# Reading a Helical Interface Around a Tryptophan

A tryptophan is the landmark of this target site: a broad aromatic surface on a helix, with charged residues close by on both sides. What should a binder place against it, and what should surround that contact? The target is the fourth winged-helix domain-containing protein of elongation factor SelB from an unclassified Mycobacterium, and the binder is a minibinder of 92 residues. Every structure and binding effect discussed here is a computed estimate, and only experiments could confirm it.

Target sequence: MPQRLERHARRDVVLARPLPARVDKAVRAIEEWLAAEPFRAPEAAELADLKLGPRELAAAVRAGRLARIADGVVLGPDAFDRAADVLAKLPQPFTVSEARRALGTTRRVAVPLLERLDDRRVTRRAGDGTRTMV

Starting binder sequence: MIDEIIEGFKKELEEIYKELLEKYRKMPNFEAADIQIDLHVAAMGALPKEIKKYKKEHGPDSLSDDDFNEIKDEFRKEFRKKFRELVKELFR

The predicted pose of the binder on its target:
Amino acid sequence: MPQRLERHARRDVVLARPLPARVDKAVRAIEEWLAAEPFRAPEAAELADLKLGPRELAAAVRAGRLARIADGVVLGPDAFDRAADVLAKLPQPFTVSEARRALGTTRRVAVPLLERLDDRRVTRRAGDGTRTMV
Amino acid sequence: MIDEIIEGFKKELEEIYKELLEKYRKMPNFEAADIQIDLHVAAMGALPKEIKKYKKEHGPDSLSDDDFNEIKDEFRKEFRKKFRELVKELFR
């Protein structure tokens, strides 16, 4: 019993640092939106209205509440898994435009998301720019 | 046309406005930023429900990128209007 609890307790418990109350509330607003539109990242104006600057977003990412896709582009922490599920249903290979439409999003989100999926070996980019699920 | 979504959102936003007035009239201390975040959190909960309802009735691809841009513009417009009304009423 102690050994199992000790190993769990030693596994990166730094995450427990809570977000400031105002940041937590703002992140909850983003979480509610992303629950309905998983791939439509908040725009810069929306982040500004929520008072979420780079420091606040970095804190939310460190807390595991959001995932940074690109500079100024955040999605939920499950976005990569959700994207993989969507893209696996497409005819292979697929283009960025086909991925964008299937995800229900914009190029601002789709392009860096696909690049991250390439980095994760979830997709593989061909020389013509099309992609296949790995 | 997205009028169905916007009208539903406006109706929900009016109810949120009434609830937040009651909440903040009972509070001894608060700032405009507290109101802004509370309103935004509630509004972000309301708008996705209207979008989901619309997509269920008209299909998952029934809203274009232009429709979403228009929805977001209207959301921001109505949000700021209601925020100004709350601040005006609570800081009279």
């Amino acid at each position: 019993m102690p050994q199992r609890l000790e190993r769990h307790a030693r596994r990166d418990v730094v995450l427990a640092r809570p977000l400031p109350a105002r940041v937590d509330k703002a992140v909850r607003a983003i979480e509610e939106w992303l629950a309905a539109e998983p791939f439509r990242a908040p725009e810069a104006a929306e982040l500004a209205d929520l008072k979420l600057g780079p420091r606040e977003l970095a804190a939310a990412v460190r807390a595991g509440r959001l995932a940074r896709i690109a500079d100024g582009v955040v999605l939920g922490p499950d976005a990569f898994d959700r994207a993989a599920d969507v893209l696996a249903k497409l005819p292979q290979p697929f283009t960025v435009s086909e991925a964008r439409r299937a995800l229900g999003t914009t190029r601002r989100v789709a392009v860096p998301l696909l690049e991250r999926l390439d980095d994760r070996r979830v997709t593989r980019r061909a020389g013509d720019g099309t992609r296949t699920m790995v | 046309m997205i009028d169905e979504i916007i009208e539903g959102f406006k109706k929900e936003l009016e109810e949120i406005y009434k609830e937040l007035l009651e909440k903040y009239r009972k509070m001894p201390n608060f700032e405009a930023a507290d109101i802004q975040i509370d309103l935004h959190v509630a509004a972000m909960g309301a708008l996705p429900k209207e979008i989901k309802k619309y997509k269920k009735e008209h299909g998952p691809d029934s809203l274009s990128d232009d429709d979403f841009n228009e929805i977001k513009d209207e959301f921001r417009k109505e949000f700021r209007k209601k925020f100004r009304e709350l601040v005006k009423e609570l800081f009279r």

The tryptophan is the target's W33. In the starting model, helix 2 of the binder lies along it, with M44, P48 and I51 touching W33 and I37 and V41 reaching K25. Binder helix 3 adds F68 beside W33, E37 and R40, while D65 and K72 form salt bridges with target residues of opposite charge. This starting design is the first current lead.

## 1. V41F

Q: Position 41 lies midway along the binder's helix 2. What happens when its valine becomes the much larger, aromatic phenylalanine?

A: V41F is predicted to be damaging, so the current lead stays as it is. V41 rests against the target's K25 and A29. The model offers no trustworthy placement for F41, so its new contacts cannot be read. A plausible inference is that the ring is too bulky for this spot.

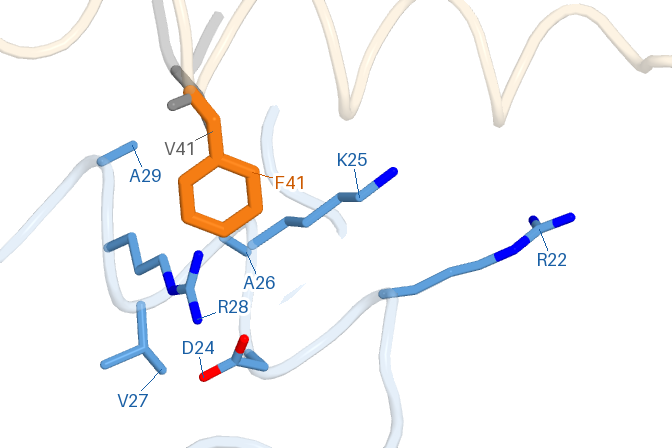
Close-up of V41F laid onto the earlier design's pose, near target residues K25 and A29, with the old side chain gray, the new one orange and the target blue. The close-ups each come from a single predicted structure, whose polar contacts are dashed; some don't hold up in repeat predictions, and the text doesn't count them.

## 2. H40M

Q: Next door, H40 is a polar ring. What does the mutation to methionine, a flexible and nonpolar side chain, do?

A: This candidate is a far better predicted binder, and it becomes the current lead. H40 touches the target's D49 and L50; M40 keeps both and adds E46. Nearby, binder Q36 gains hydrogen bonds to D49 and K51, and M44 reaches I30, though K72 loses its contact with E46. The gain probably reflects methionine's nonpolar fit against L50 together with these neighboring changes.

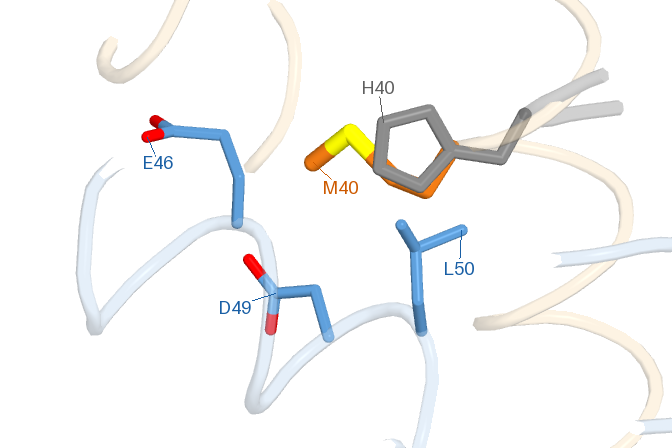
Close-up of H40M with target residues E46, D49 and L50.

## 3. D65T, F68Y, F79V

Q: Three mutations now arrive together on the binder's helix 3: D65T removes a negative charge, F68Y adds a hydroxyl, and F79V trades a ring for a smaller side chain. How does the set fare?

A: Together they make a poorer predicted binder, and the current lead is kept. D65 holds salt bridges with the target's R40 and R100, whereas T65 only comes loosely near them. Y68 keeps F68's contacts with E37 and R40 and adds a hydrogen bond to E37. V79 loses F79's contact with D49. The lost charge pairing may contribute, but this candidate cannot assign the blame.

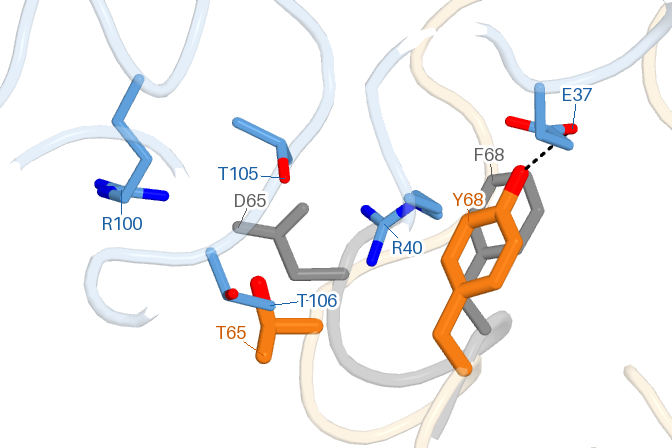
Close-up of D65T and F68Y with target residues E37, R40 and R100.

## 4. M44I

Q: M44 sits on helix 2 of the binder. Does it matter if this long, flexible side chain becomes the shorter, branched isoleucine?

A: The mutation is predicted to be strongly damaging, and the current lead does not change. M44 touches four target residues, A29, I30, W33 and L50, but I44 keeps only W33 and L50. Isoleucine is just as greasy, so the likelier problem is its shorter reach.

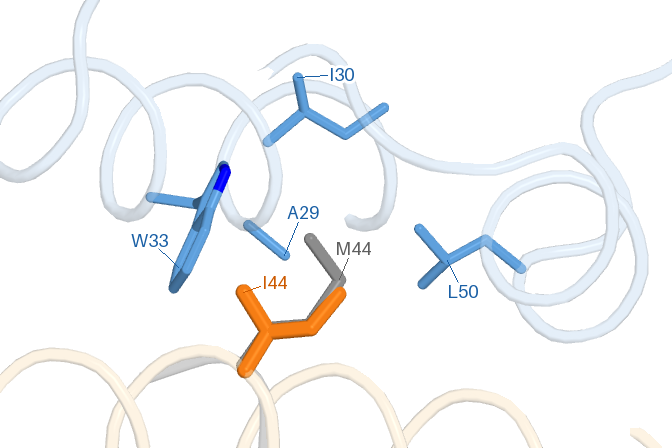
Close-up of M44I with target residues A29, I30, W33 and L50.

## 5. D38W

Q: Now take D38, near the start of helix 2. What if this small acid becomes tryptophan, large and uncharged?

A: D38W is a poorer predicted binder, so D38 remains in the current lead. D38 makes a salt bridge with the target's K25. W38 still lies against K25, but without a negative charge to pair with the lysine. That missing charge is the simplest inferred reason.

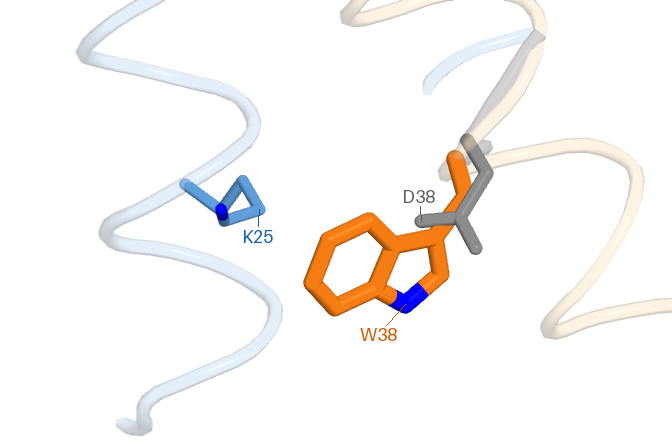
Close-up of D38W with target residue K25.

## 6. Q36M

Q: Methionine at position 40 is already part of the current lead. What does methionine do at position 36, in place of a polar glutamine?

A: Here the mutation is predicted to be damaging, and Q36 stays. Q36 hydrogen-bonds to the target's D49 and K51 while also resting against D49. M36 keeps the touch on D49 but loses both hydrogen bonds. Methionine lacks glutamine's amide, which probably matters beside two charged residues.

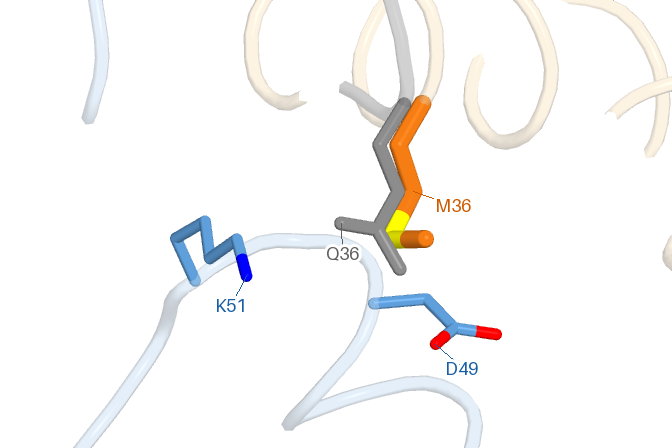
Close-up of Q36M with target residues D49 and K51.

## 7. V41A

Q: Return to position 41, this time going smaller. What does trimming valine to alanine do?

A: V41A is predicted to be advantageous, and it becomes part of the current lead. A41 itself has less contact than V41: it loses K25 and sits only loosely near A29 and L50. Elsewhere, though, binder E31 gains a salt bridge with R22, and I37 gains contact with K25. One inference is that a smaller side chain lets its neighbors settle better.

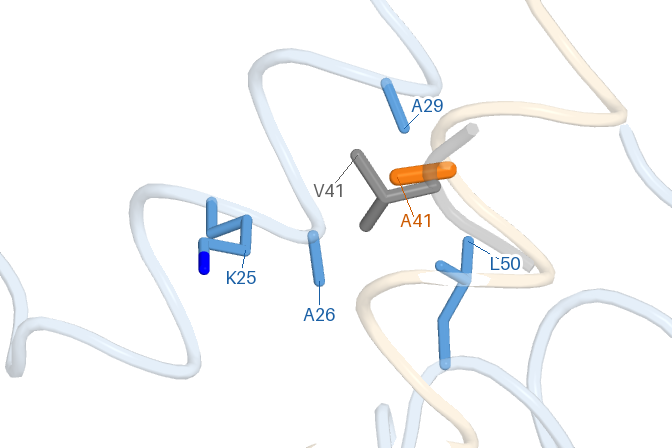
Close-up of V41A with target residues K25, A29 and L50.

## 8. A33E

Q: A33 is a small residue at the start of helix 2. What follows when it becomes glutamate, longer and negatively charged?

A: The candidate is a poorer predicted binder, and A33 is retained. A33 lies at the fringe, near the target's R22 and K51. E33 does settle against K51, and K72 gains a salt bridge with E46. Against that, E31 loses its salt bridge with R22, Q36 its contact with D49, and I37 its contact with L50. These losses may outweigh the gains.

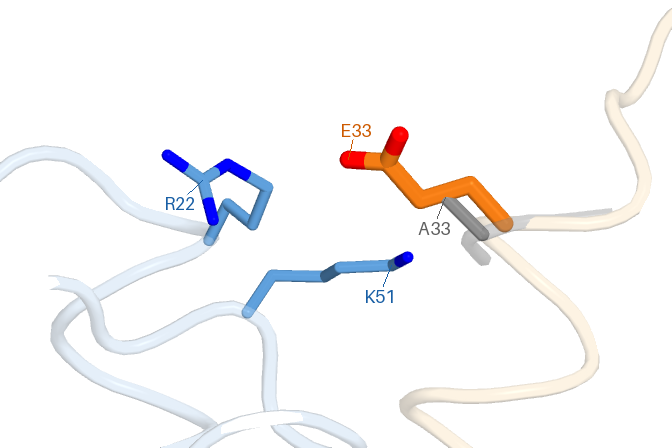
Close-up of A33E with target residues R22 and K51.

## 9. M44I

Q: The same mutation at position 44 can now be asked again, because alanine has replaced valine at position 41. Does the changed setting alter the answer?

A: No: M44I is again predicted to be strongly damaging, and M44 stays in the current lead. This time I44 keeps only A29 of the target and loses I30, W33 and L50. Binder R76 also loses its salt bridge with E46. The shorter side chain again seems to cover the site less well.

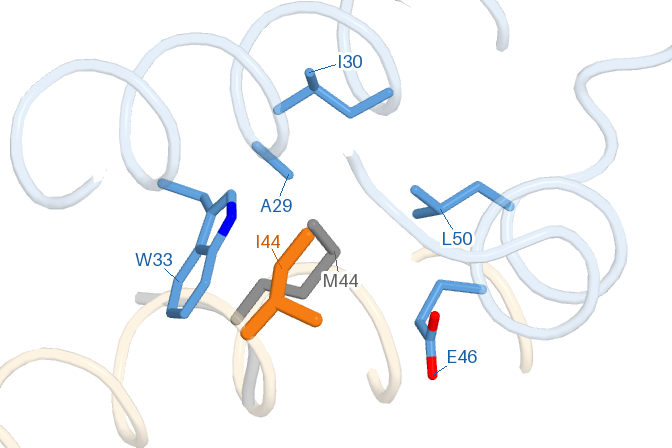
Close-up of M44I with target residues A29, I30, W33 and L50.

## 10. D38E

Q: Tryptophan at position 38 took away a negative charge. What if the charge stays and the side chain merely grows longer, as in D38E?

A: D38E is predicted to be tolerated, with about the same binding, so the current lead keeps D38. Both acids form a salt bridge with the target's K25. Beside the result for W38, this suggests that the charge matters more than the exact length.

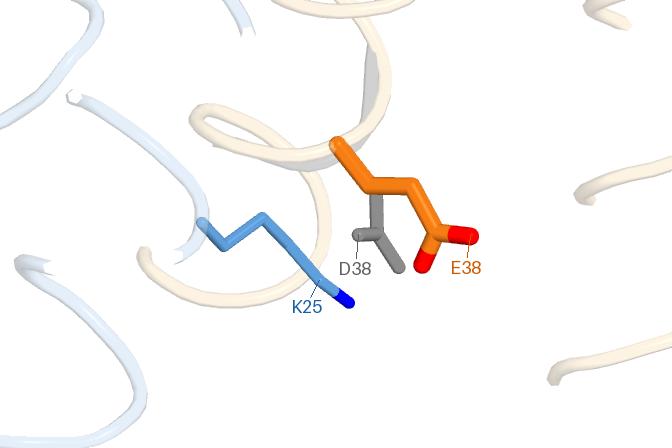
Close-up of D38E with target residue K25.

## 11. M44I, P48A, E78N

Q: M44I comes back, now with two partners: P48A, which puts alanine in place of a proline one turn further along helix 2, and E78N on helix 3. What does the trio do?

A: The combination is a better predicted binder and becomes the current lead. I44 now holds A29, W33 and L50 of the target. A48 touches E32 and W33, where P48 touched W33 and A36. Position 78 has no steady target contact before or after. I51 gains contact with W33 and E37, and D65 regains a salt bridge with R40. Since M44I alone fares badly twice, its value seems to depend on its company, probably P48A, but neither partner is tested separately.

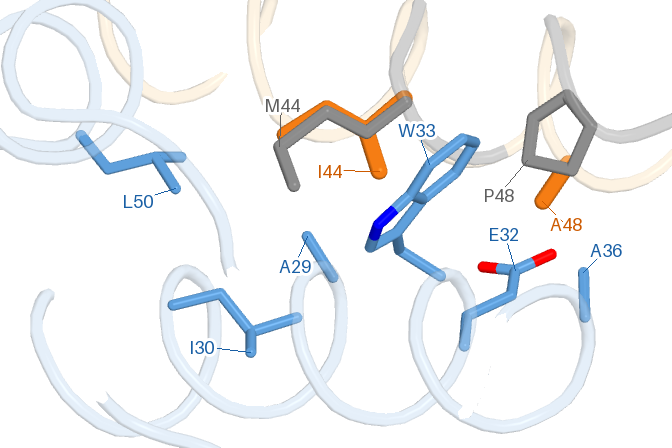
Close-up of M44I and P48A with target residues A29, E32, W33 and L50.

## 12. G45Y, I51L, F79H

Q: Can the current lead absorb three more mutations: G45Y, adding a large ring; I51L, a close relative swap; and F79H, a more polar ring?

A: This set is predicted to be strongly damaging, and none of it is carried forward. The whole pose shifts. L51 loses I51's contacts with the target's W33 and E37, Y45 finds no steady contact, and H79 trades D49 for a hydrogen bond to the target's D81. E31 and D34 both lose their salt bridges with R22. The shift explains the broad losses, but not which mutation sets it off.

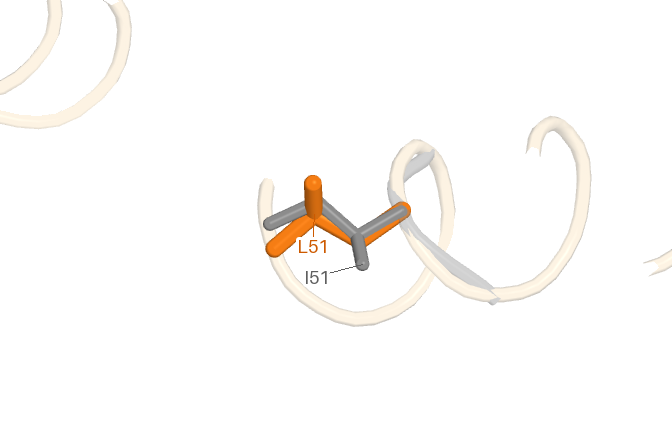
Close-up of I51L, with the old binder laid onto the new pose and no target residue near enough to be drawn.

## 13. F68Y

Q: F68Y appeared earlier as one of three. What does it do alone, on helix 3 of the current lead?

A: F68Y is predicted to be neutral, about level with the current lead, which keeps F68. Y68 still lies against the target's E37 and R40 and adds a hydrogen bond to E37. In exchange, A48 loses contact with E32, and I51 with E37. The aromatic ring survives, which fits the small effect. By inference, the earlier trio's loss came more from D65T or F79V, though the background has since changed.

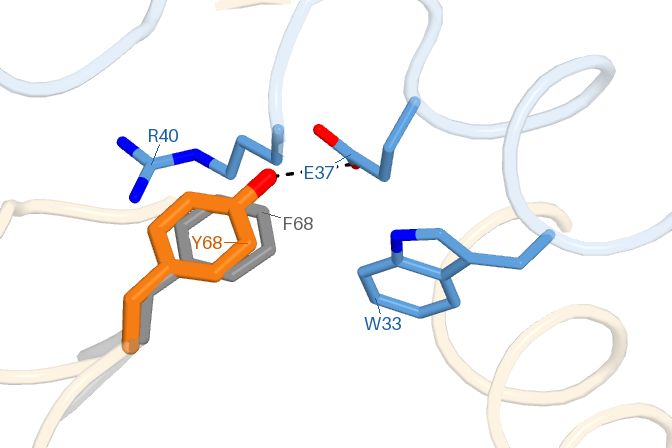
Close-up of F68Y with target residues W33, E37 and R40.

## 14. F68V

Q: If tyrosine preserves the ring at position 68, what does valine do, being nonpolar but small and not aromatic?

A: F68V is a far poorer predicted binder, so F68 remains. V68 keeps R40 of the target but loses E37. M40 also loses its contact with E46, and I51 its contact with E37. The likely reason is the missing bulk of the ring.

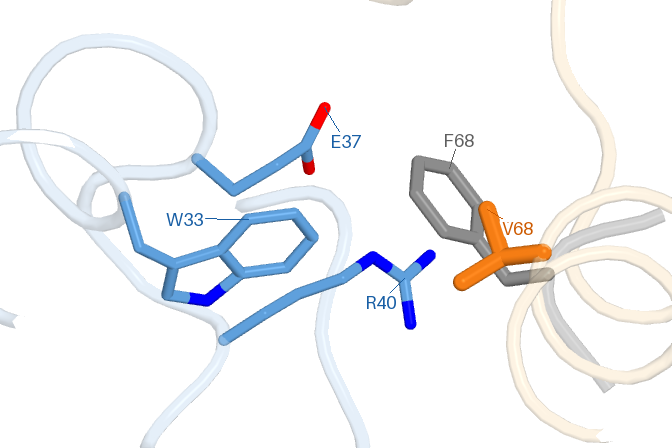
Close-up of F68V with target residues W33, E37 and R40.

## 15. F68L

Q: Leucine is larger than valine, yet still not aromatic. Is that extra size enough at position 68?

A: It is not: F68L is also predicted to be strongly damaging, and the current lead stands. L68, like V68, touches R40 but not E37, and I51 again loses E37. Y68 loses that same I51 contact with little effect, so the I51 change alone does not explain the drop. The ring itself is the more likely difference.

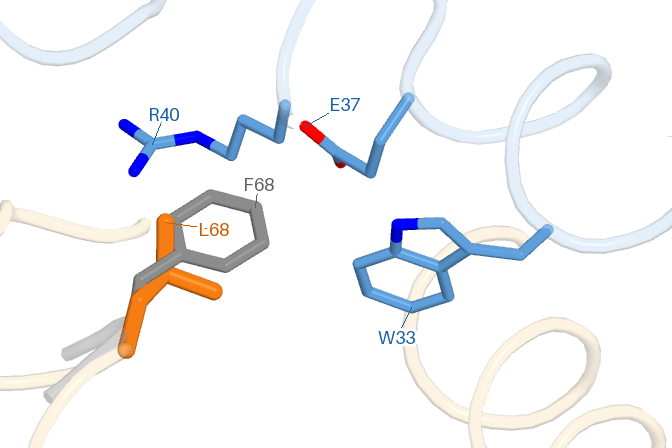
Close-up of F68L with target residues W33, E37 and R40.

## 16. Q36E, I37A, I44G

Q: What if helix 2 changes at three contact positions at once, with Q36E adding charge and I37A and I44G cutting side chains back?

A: The candidate is predicted to be strongly damaging and is set aside. Q36 bonds to the target's D49 and K51, I37 covers R22, K25, L50 and K51, and I44 covers A29, W33 and L50. No reliable placement is available for the replacements. Losing nonpolar surface at two positions, and putting a negative charge near D49, would both be expected to hurt, but their shares cannot be separated.

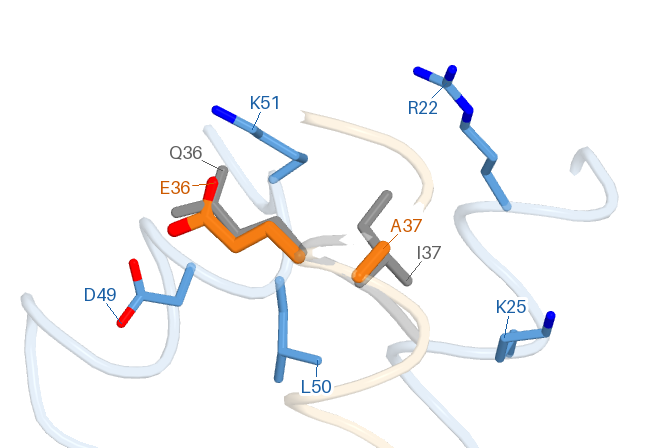
Close-up of Q36E and I37A laid onto the earlier design's pose, with target residues R22, K25, D49 and K51.

## 17. I51P

Q: I51 lies within helix 2. What happens when proline, which cannot supply the usual backbone hydrogen bond of a helix, takes its place?

A: I51P is a far poorer predicted binder, and I51 is kept. I51 touches the target's W33 and E37, while P51 has no dependable modelled position. Probably proline disturbs the helix as well as removing the isoleucine side chain.

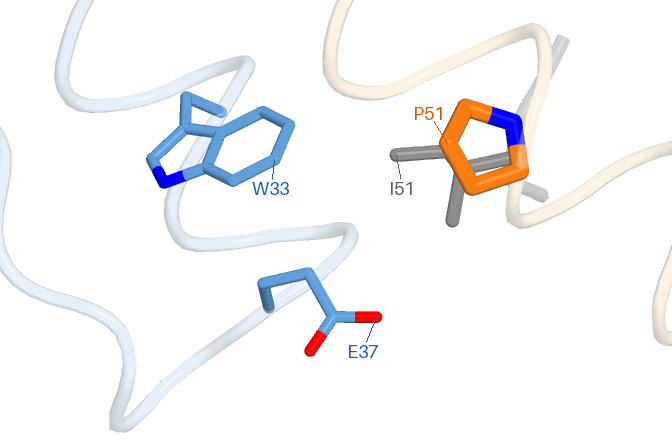
Close-up of I51P laid onto the earlier design's pose, with target residues W33 and E37.

## 18. E31R, Q36Y, I37Y

Q: Consider one charge reversal, E31R, in the loop before helix 2, joined by two new rings, Q36Y and I37Y. What is their combined effect?

A: Together they are predicted to be strongly damaging, and the current lead is unchanged. R31 loses E31's salt bridge with the target's R22, as expected when both residues are positive. Y36 keeps a hydrogen bond to D49 but loses the one to K51. Y37 keeps L50 and K51 but loses R22 and K25. D34 also drops its salt bridge with R22, so the R22 side of the interface weakens, though no single mutation can be blamed.

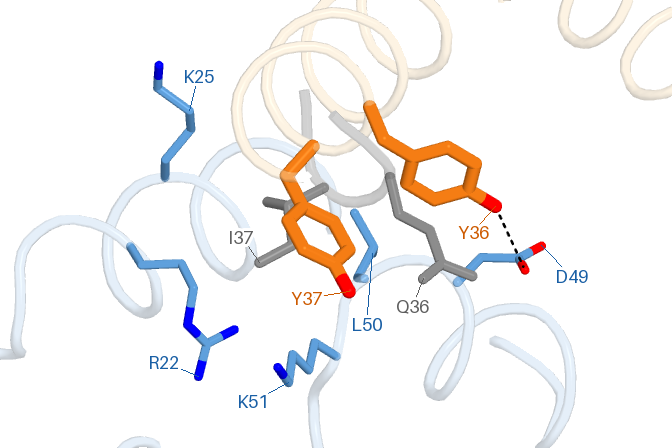
Close-up of Q36Y and I37Y with target residues R22, K25, D49 and K51.

## 19. A41E

Q: Position 41 has been tried with a large ring and with a small methyl group. What does a long, negatively charged glutamate do there, close to the target's K25?

A: A41E is predicted to be strongly damaging, and A41 stays. E41 does lie against K25 and A29, yet no salt bridge with K25 appears. R80 gains one with D49, while Q36 exchanges its side-chain contacts with D49 for a hydrogen bond to that residue's backbone, and M40 loses E46. More contact at position 41 is evidently not enough; a likely reason is that the spot suits a small, uncharged side chain.

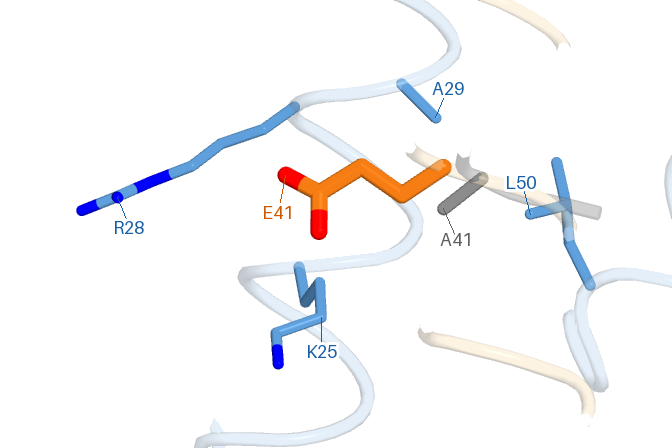
Close-up of A41E with target residues K25, A29 and L50.

## The design that emerges

The overall best design carries H40M, V41A, M44I, P48A and E78N, and it is a far better predicted binder than the starting design.

Final binder sequence: MIDEIIEGFKKELEEIYKELLEKYRKMPNFEAADIQIDLMAAAIGALAKEIKKYKKEHGPDSLSDDDFNEIKDEFRKNFRKKFRELVKELFR

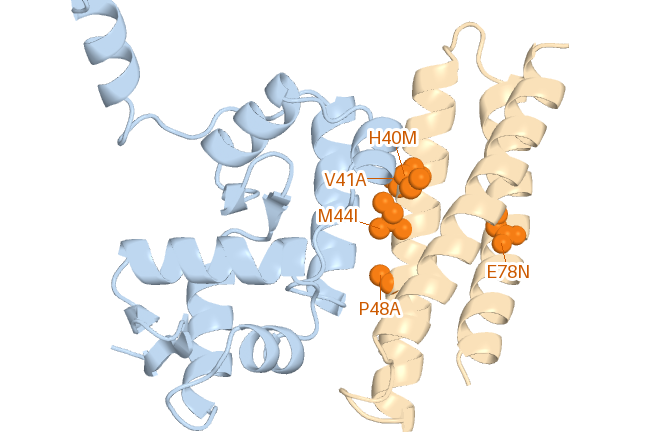
The whole final complex, with the target pale blue, the binder pale orange and the side chains that differ from the start shown as orange spheres.

## What this target wants from a binder

Q: What do the predictions favor?

A: They favor a nonpolar helix against W33 and its neighbors, framed by well-placed charges. On helix 2, I44, A48 and I51 cover the tryptophan. Isoleucine at 44 is favored only in the company of P48A and E78N; without them, methionine does better. Position 51 should avoid proline, and leucine there remains uncertain because it was tried only within a set. M40 suits the patch formed by E46, D49 and L50.

Position 41 calls for something small: alanine is favored over valine, phenylalanine and glutamate. Position 33 also prefers alanine to glutamate. At position 36, glutamine's hydrogen bonds to D49 and K51 are worth keeping, and I37 appears useful beside them, although it was changed only in combination.

The target's positive residues call for acids. Position 38 needs a negative charge for K25, and aspartate and glutamate serve about equally well. E31 and D34 face R22, and D65 faces R40 and R100; keeping them is sensible, but no candidate isolates their worth. On helix 3, position 68 wants an aromatic ring, phenylalanine or tyrosine, and not valine or leucine.

The broader lesson is to judge a mutation by its whole neighborhood. A side chain can gain contact and still be predicted to weaken binding, and one that fails alone can belong to a set that succeeds.